Mutational analysis of a minibinder against a Geobacteraceae transposase

The target was a Y1_Tnp domain-containing transposase from Geobacteraceae.

Target sequence, possibly a single domain of the protein: MPRQPRLDIPDVLHHVIVRGIERRDIFAEDADKERFVASLSALLTKSATKCYAWALMSNHLHLLLMPTRVSLAETMRRLLTGYAVYFNRKYQRCGHLFQNRYKSILCGQP

Starting minibinder, 68 residues: QEELEIDLEPRRAEADSNVDPYDALAMVMEFAKEAMSEGEDEAVVGAFYEDENGEPWMLRATVRRKRQ

The predicted pose of the binder on its target:
């Protein structure tokens, strides 16, 4: 039985969870959170992906997204890569910022 | 290690365009409350919506532990 495929179904609500590697902070100050939200907004406009809500904590975040034409994986790759570059450059880090790219959950799964 | 993910229970949501912005905000507020109970001192939550003219808006709120 294959491993679960990455869920990427258009017009379905996804709960996306992203965590910092080793439980490290992914936001050090409010400006970092602002940068993340700004990047998200720009990508949503370009991709026609809908974001309904988000929650940002020090070392992880949640998004409620509904992809339409651009795959969820591509949207998340662009978002997380761009933010990781920003964060690593600002705080002079190297290497992975996020534990995994993300985890997505379809709502309504038993 | 890329496949490793620690996951919360899937949350039920409306399947199509029936996602109410207030319901979405309530869901992320629950995530924030859980994080606070696990030791976070604050969380920033938000929601995106469009007004009656189609203008995009963002609601943002900071959730902090109540101080005595």
């Amino acid at each position: 039985m294959p491993r679960q495929p990455r869920l990427d179904i258009p017009d379905v609500l996804h709960h996306v969870i992203v965590r910092g590697i080793e439980r490290r902070d992914i936001f050090a100050e409010d400006a970092d959170k602002e940068r993340f939200v700004a990047s998200l907004s720009a990508l949503l406009t370009k991709s026609a992906t809908k974001c309904y809500a988000w929650a940002l904590m020090s070392n992880h975040l949640h998004l409620l997204l509904m992809p339409t034409r651009v795959s969820l994986a591509e949207t998340m790759r662009r978002l997380l890569t761009g933010y990781a570059v920003y964060f690593n450059r600002k705080y002079q880090r190297c290497g992975h910022l996020f534990q995994n790219r993300y985890k997505s959950i379809l709502c309504g799964q038993p | 290690q890329e496949e490793l993910e620690i996951d919360l229970e899937p949350r039920r949501a409306e399947a199509d365009s029936n996602v109410d912005p207030y319901d979405a905000l309530a869901m992320v507020m629950e995530f924030a409350k859980e994080a606070m109970s696990e030791g976070e001192d604050e969380a920033v939550v938000g929601a995106f919506y469009e007004d009656e003219n189609g203008e995009p808006w963002m609601l943002r709120a900071t959730v902090r532990r109540k101080r005595q």

All structures were modeled, and the binding effects estimated from them have not been tested experimentally.

The first variant changed E to L at binder position 42 and V to A at position 45. Predicted affinity fell relative to the starting design, which remained the incumbent. On the binder's second strand, E42 had formed a salt bridge with target K33, whereas L42 found no lasting partner. A45 still touched target A55, but with a smaller side chain. Either the lost charge pair or the reduced nonpolar surface could have been responsible.

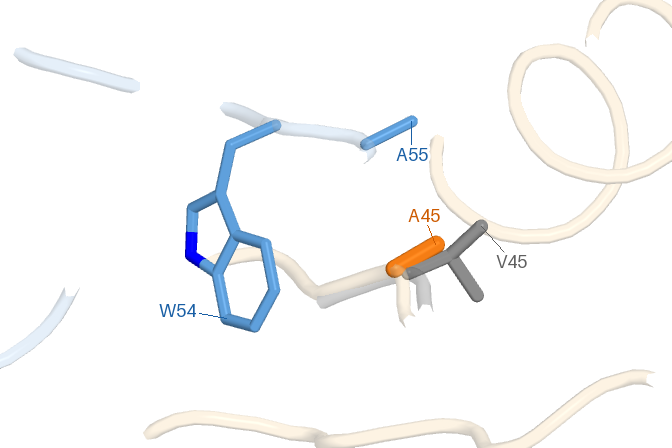
V to A at position 45 near target W54 and A55, with the old side chain gray, the new one orange and target residues blue. The close-ups each come from a single predicted structure, whose polar contacts are dashed; only those that persist from model to model count as bonds in the text.

Changing F to Q at position 31 and A to F at position 47 gave a poorer predicted binder. In the binder's first helix, Q31 kept the contact with target H62, added a hydrogen bond to it and reached target H15. On the second strand, F47 met target A53 as alanine had. These contacts did not explain the decline.

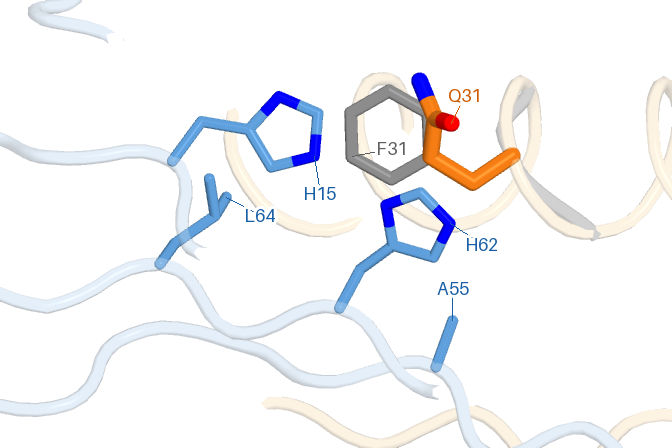
F to Q at position 31, with target H15, A55, H62 and L64.

With A to L at position 35 and F to L at position 48, computed binding went down sharply. No reliable complex was obtained. In the incumbent, helix residue A35 rested against target M57, and strand residue F48 lay among target L44, C51 and W54. Leucine may have crowded the first site or underfilled the second.

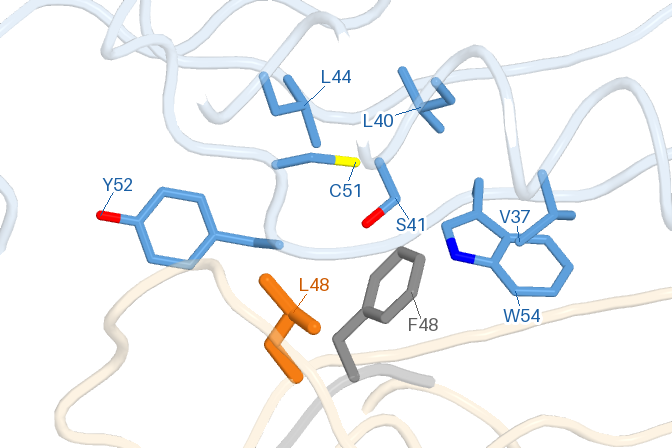
F to L at position 48, with target residues including L44, C51 and W54.

For E to D at position 3 combined with G to I at position 46, the predicted effect was strongly negative. The binder could not be placed with confidence. Its loop residue E3 had made no stable contact, but G46 had been hydrogen-bonded, backbone to backbone, to target W54. A branched side chain at 46 plausibly obstructed this close strand pairing, although that mutation was not tested alone.

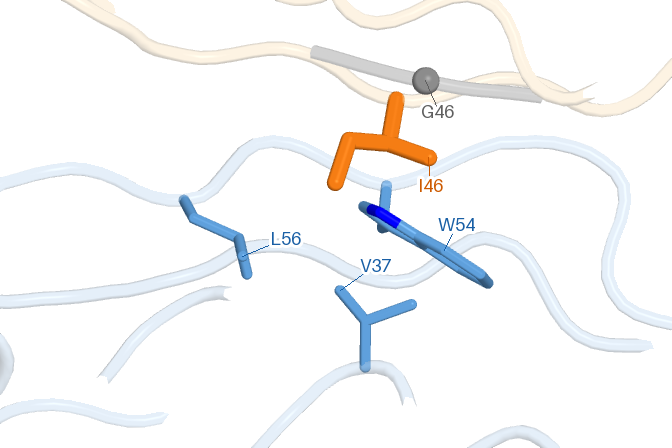
G to I at position 46, with target V37, W54 and L56.

A variant carrying P to T at position 10 and A to E at position 43 underperformed in silico. Position 10, on the binder's first strand, had no persistent target contact in either form, and E43 lay against target M57 as A43 had. Placing a carboxylate beside a nonpolar methionine may have been unfavorable.

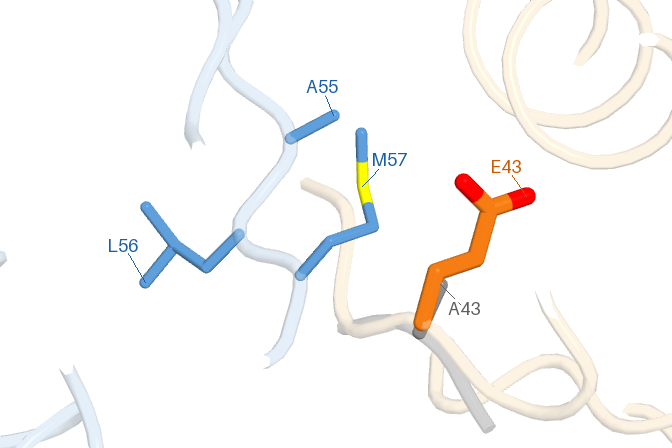
A to E at position 43, with target A55, L56 and M57.

The single mutation V to W at position 45 made predicted affinity fall steeply. Valine had sat against target A55, while the tryptophan variant had no dependable bound arrangement. The indole ring was probably too large for the space beside the paired strands.

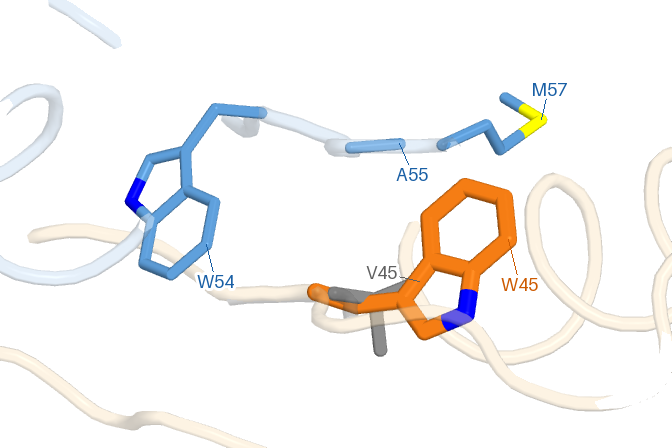
V to W at position 45, with target W54, A55 and M57.

After M to Y at position 27, computed binding went up, and this variant became the incumbent. From the first helix, methionine had only grazed target L64, whereas tyrosine packed against target Y52, A53 and L64. Its broad, rigid ring appeared to cover this largely nonpolar patch of sheet more fully.

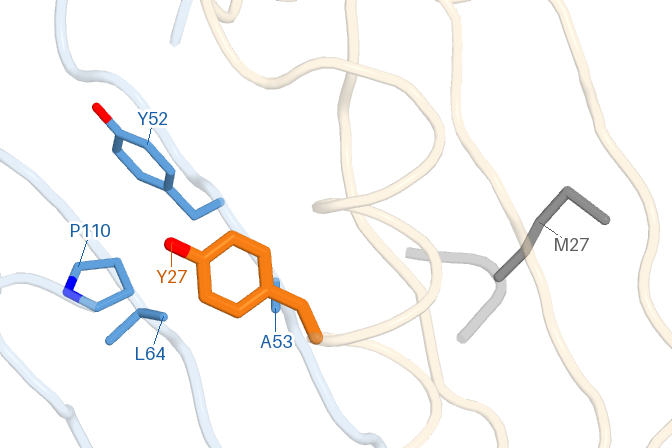
M to Y at position 27, with the old binder overlaid on the new pose beside target Y52, A53 and L64.

Mutating E to R at position 40 and R to N at position 60 produced a much poorer predicted binder. Its placement on the target was uncertain. Binder loop residue E40 had contacted target M57, and R60, on the third strand, had formed salt bridges with target D30 and E34 while touching W54. The effect of reversing the loop's charge could not be separated from that of the short polar residue at 60.

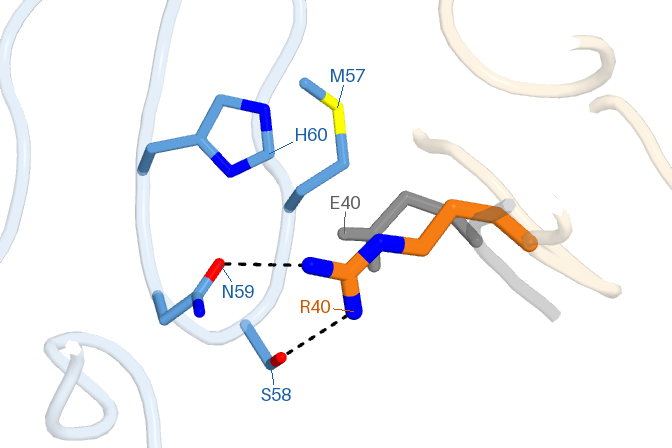
E to R at position 40, with target M57, S58, N59 and H60.

The predicted effect of V to I at position 45 was positive, and the mutation joined Y27 in the incumbent. Both side chains contacted target A55, so no new partner accounted for the gain. Isoleucine keeps the branching that suits a strand, and its extra carbon may have filled the site more snugly without the bulk of tryptophan.

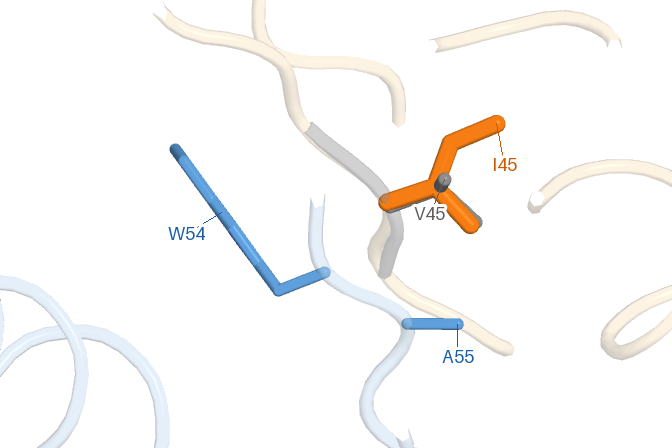
V to I at position 45, with target W54 and A55.

When I to V at position 45 was paired with A to V at position 47, predicted affinity fell. V45 still met target A55, but V47 only brushed target Y52 and A53, and binder E40 stopped packing against target S58. Undoing the previous gain probably contributed, leaving the role of V47 unresolved.

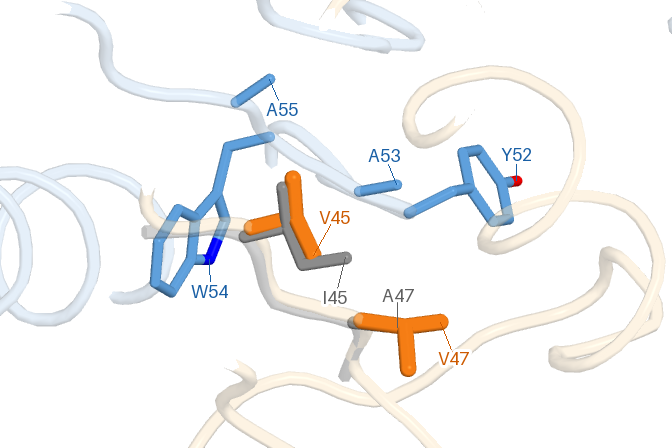
I to V at position 45 and A to V at position 47, with target Y52, A53, W54 and A55.

The mutation E to I at position 14 left computed binding essentially unchanged and was not kept. This loop residue had made backbone hydrogen bonds to target S41 and T45. Isoleucine retained the bond to T45 and leaned on S41 and A42, suggesting a roughly even trade of a hydrogen bond for packing.

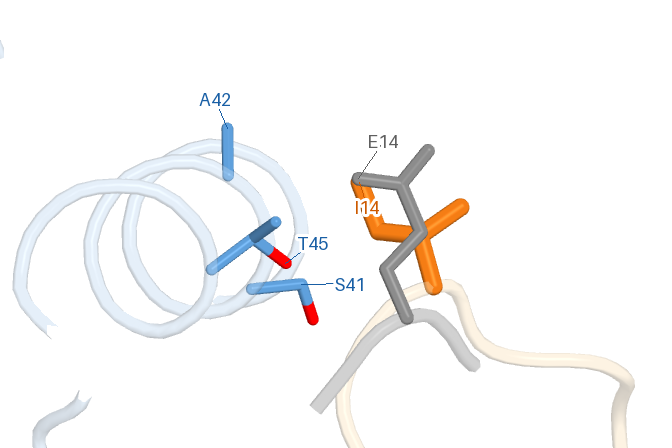
E to I at position 14, with target S41, A42 and T45.

The variant with F to N at position 31 and F to L at position 48 underperformed markedly in silico. The binder shifted on the target. N31 kept target H62 but lost H15, which binder Y27 now contacted. L48 kept target W54 and the backbone bond to target Y52 but lost C51. Both variants containing L48 fared badly, consistent with a need for a large ring there, though neither isolated it.

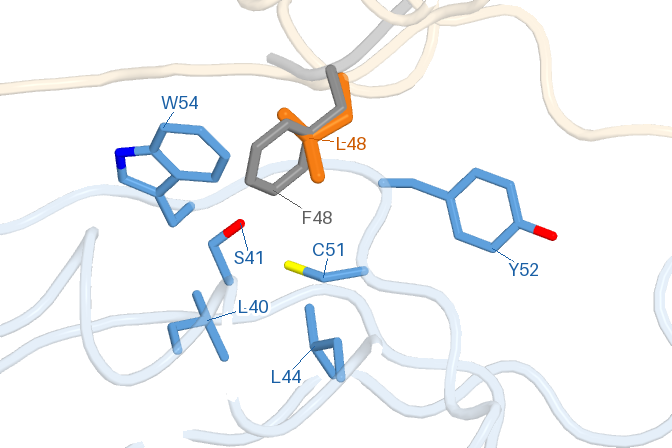
F to L at position 48, with target residues including C51, Y52 and W54.

Introducing I to K at position 45 and A to P at position 47 drove computed binding far down. No credible bound structure emerged. The original residues had rested on target A55 and A53, respectively. Lysine would bring a charge into this nonpolar contact, and proline, which lacks an amide hydrogen and restricts the backbone, could have distorted the strand.

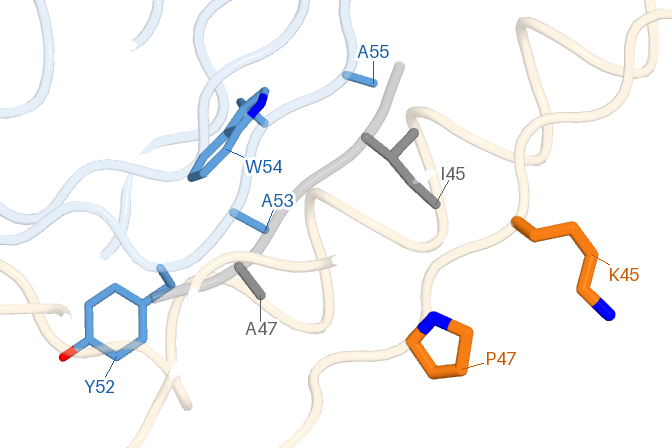
I to K at position 45 and A to P at position 47, overlaid on the earlier design's pose beside target Y52, A53, W54 and A55.

With D to A at position 16 and R to V at position 60, predicted affinity rose, and both mutations were carried forward. Binder loop position 16 lost a marginal contact with target K50. V60 gave up the salt bridges to target D30 and E34 and lay against target W54, which binder M58 no longer contacted. Those bridges therefore appeared dispensable. Valine's nonpolar surface and preference for strands may have helped in a way asparagine could not, but A16 may also have contributed.

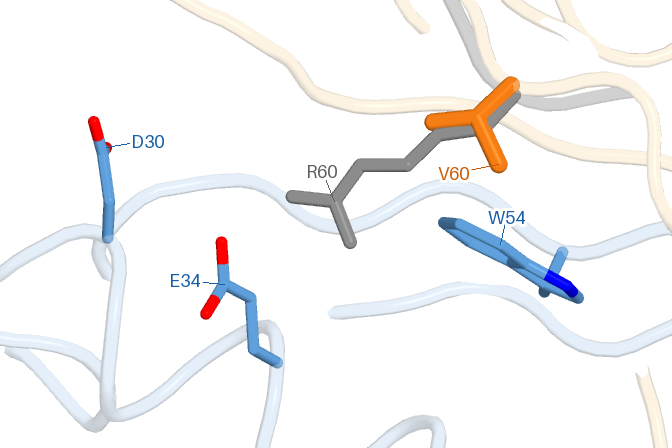
R to V at position 60, with target D30, E34 and W54.

For D to E at position 23, the predicted effect was neutral, and the incumbent stood. Neither acidic residue engaged the target steadily from this helix position. Binder E14 lost its packing against target S41 and A42 at no evident cost.

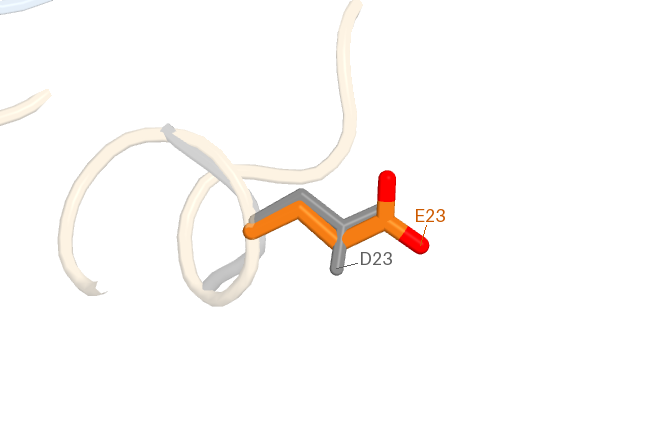
D to E at position 23, with no target residue near enough to draw.

Combining A to S at position 13 with N to D at position 18 yielded a better predicted binder, which became the incumbent. In the binder loop, S13 lost a faint contact with target S41, against which binder A15 now settled. N18 had only skimmed target Y52, whereas D18 formed a salt bridge with target K50. This charge pair was a plausible source of the gain, although the mutations were not separated.

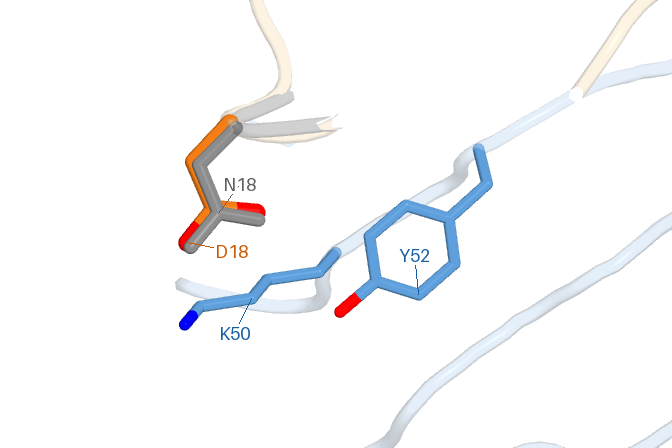
N to D at position 18, with target K50 and Y52.

Following E to D at position 42 and A to Y at position 47, predicted affinity fell substantially. The shorter D42 lost the salt bridge and scarcely reached target K33, while Y47 touched target Y52, A53 and W54 as lightly as alanine had. Despite some new contacts elsewhere, binder V28 parted from target A53 and L64, and binder E40 lost its hydrogen bond to the backbone of target S58. Insufficient reach at 42, crowding at 47 or both may have been responsible.

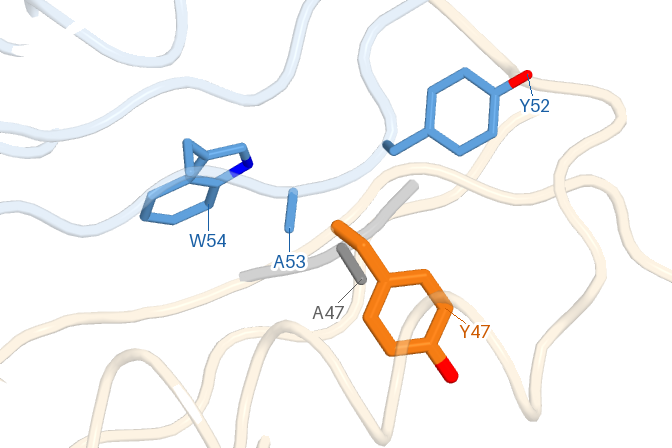
A to Y at position 47, with target Y52, A53 and W54.

The best design overall carried S13, A16, D18, Y27, I45 and V60. It far outperformed the starting design in silico, and its interface was modeled with confidence.

Final sequence: QEELEIDLEPRRSEAASDVDPYDALAYVMEFAKEAMSEGEDEAVIGAFYEDENGEPWMLVATVRRKRQ

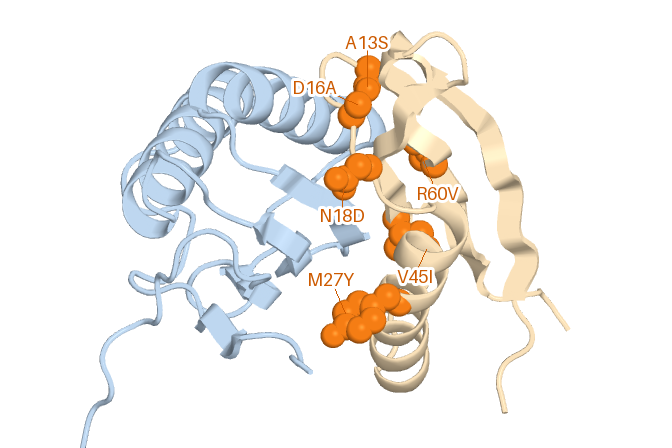
The final complex, with the target pale blue, the binder pale orange and side chains that differ from the start as orange spheres.

Taken together, the predictions favored a binder strand paired with the target's sheet, with V44 and G46 hydrogen-bonded to the backbones of target L56 and W54. Along that strand they favored alanine at 43 and 47, glycine at 46, isoleucine at 45 against target A55, and phenylalanine at 48 among target L40, L44, C51 and W54. The preferred helix supplied aromatic rings, Y27 against target L64 and F31 against target H15 and H62, with a small A35 beside target M57. Nonpolar M58 and V60 on the binder covered target V37 and W54. Acidic binder residues completed the interface: D18 with target K50, E42 with target K33 and E40 with target S58.

Only the gains from Y27 and I45 and the penalty for W45 were isolated by single mutations. With that limit, the predictions argued against very bulky or charged residues at 45, a branched residue at 46, larger residues or proline at 47, and charge at 43. They also disfavored removing the rings at 31 and 48 or the glutamates at 40 and 42.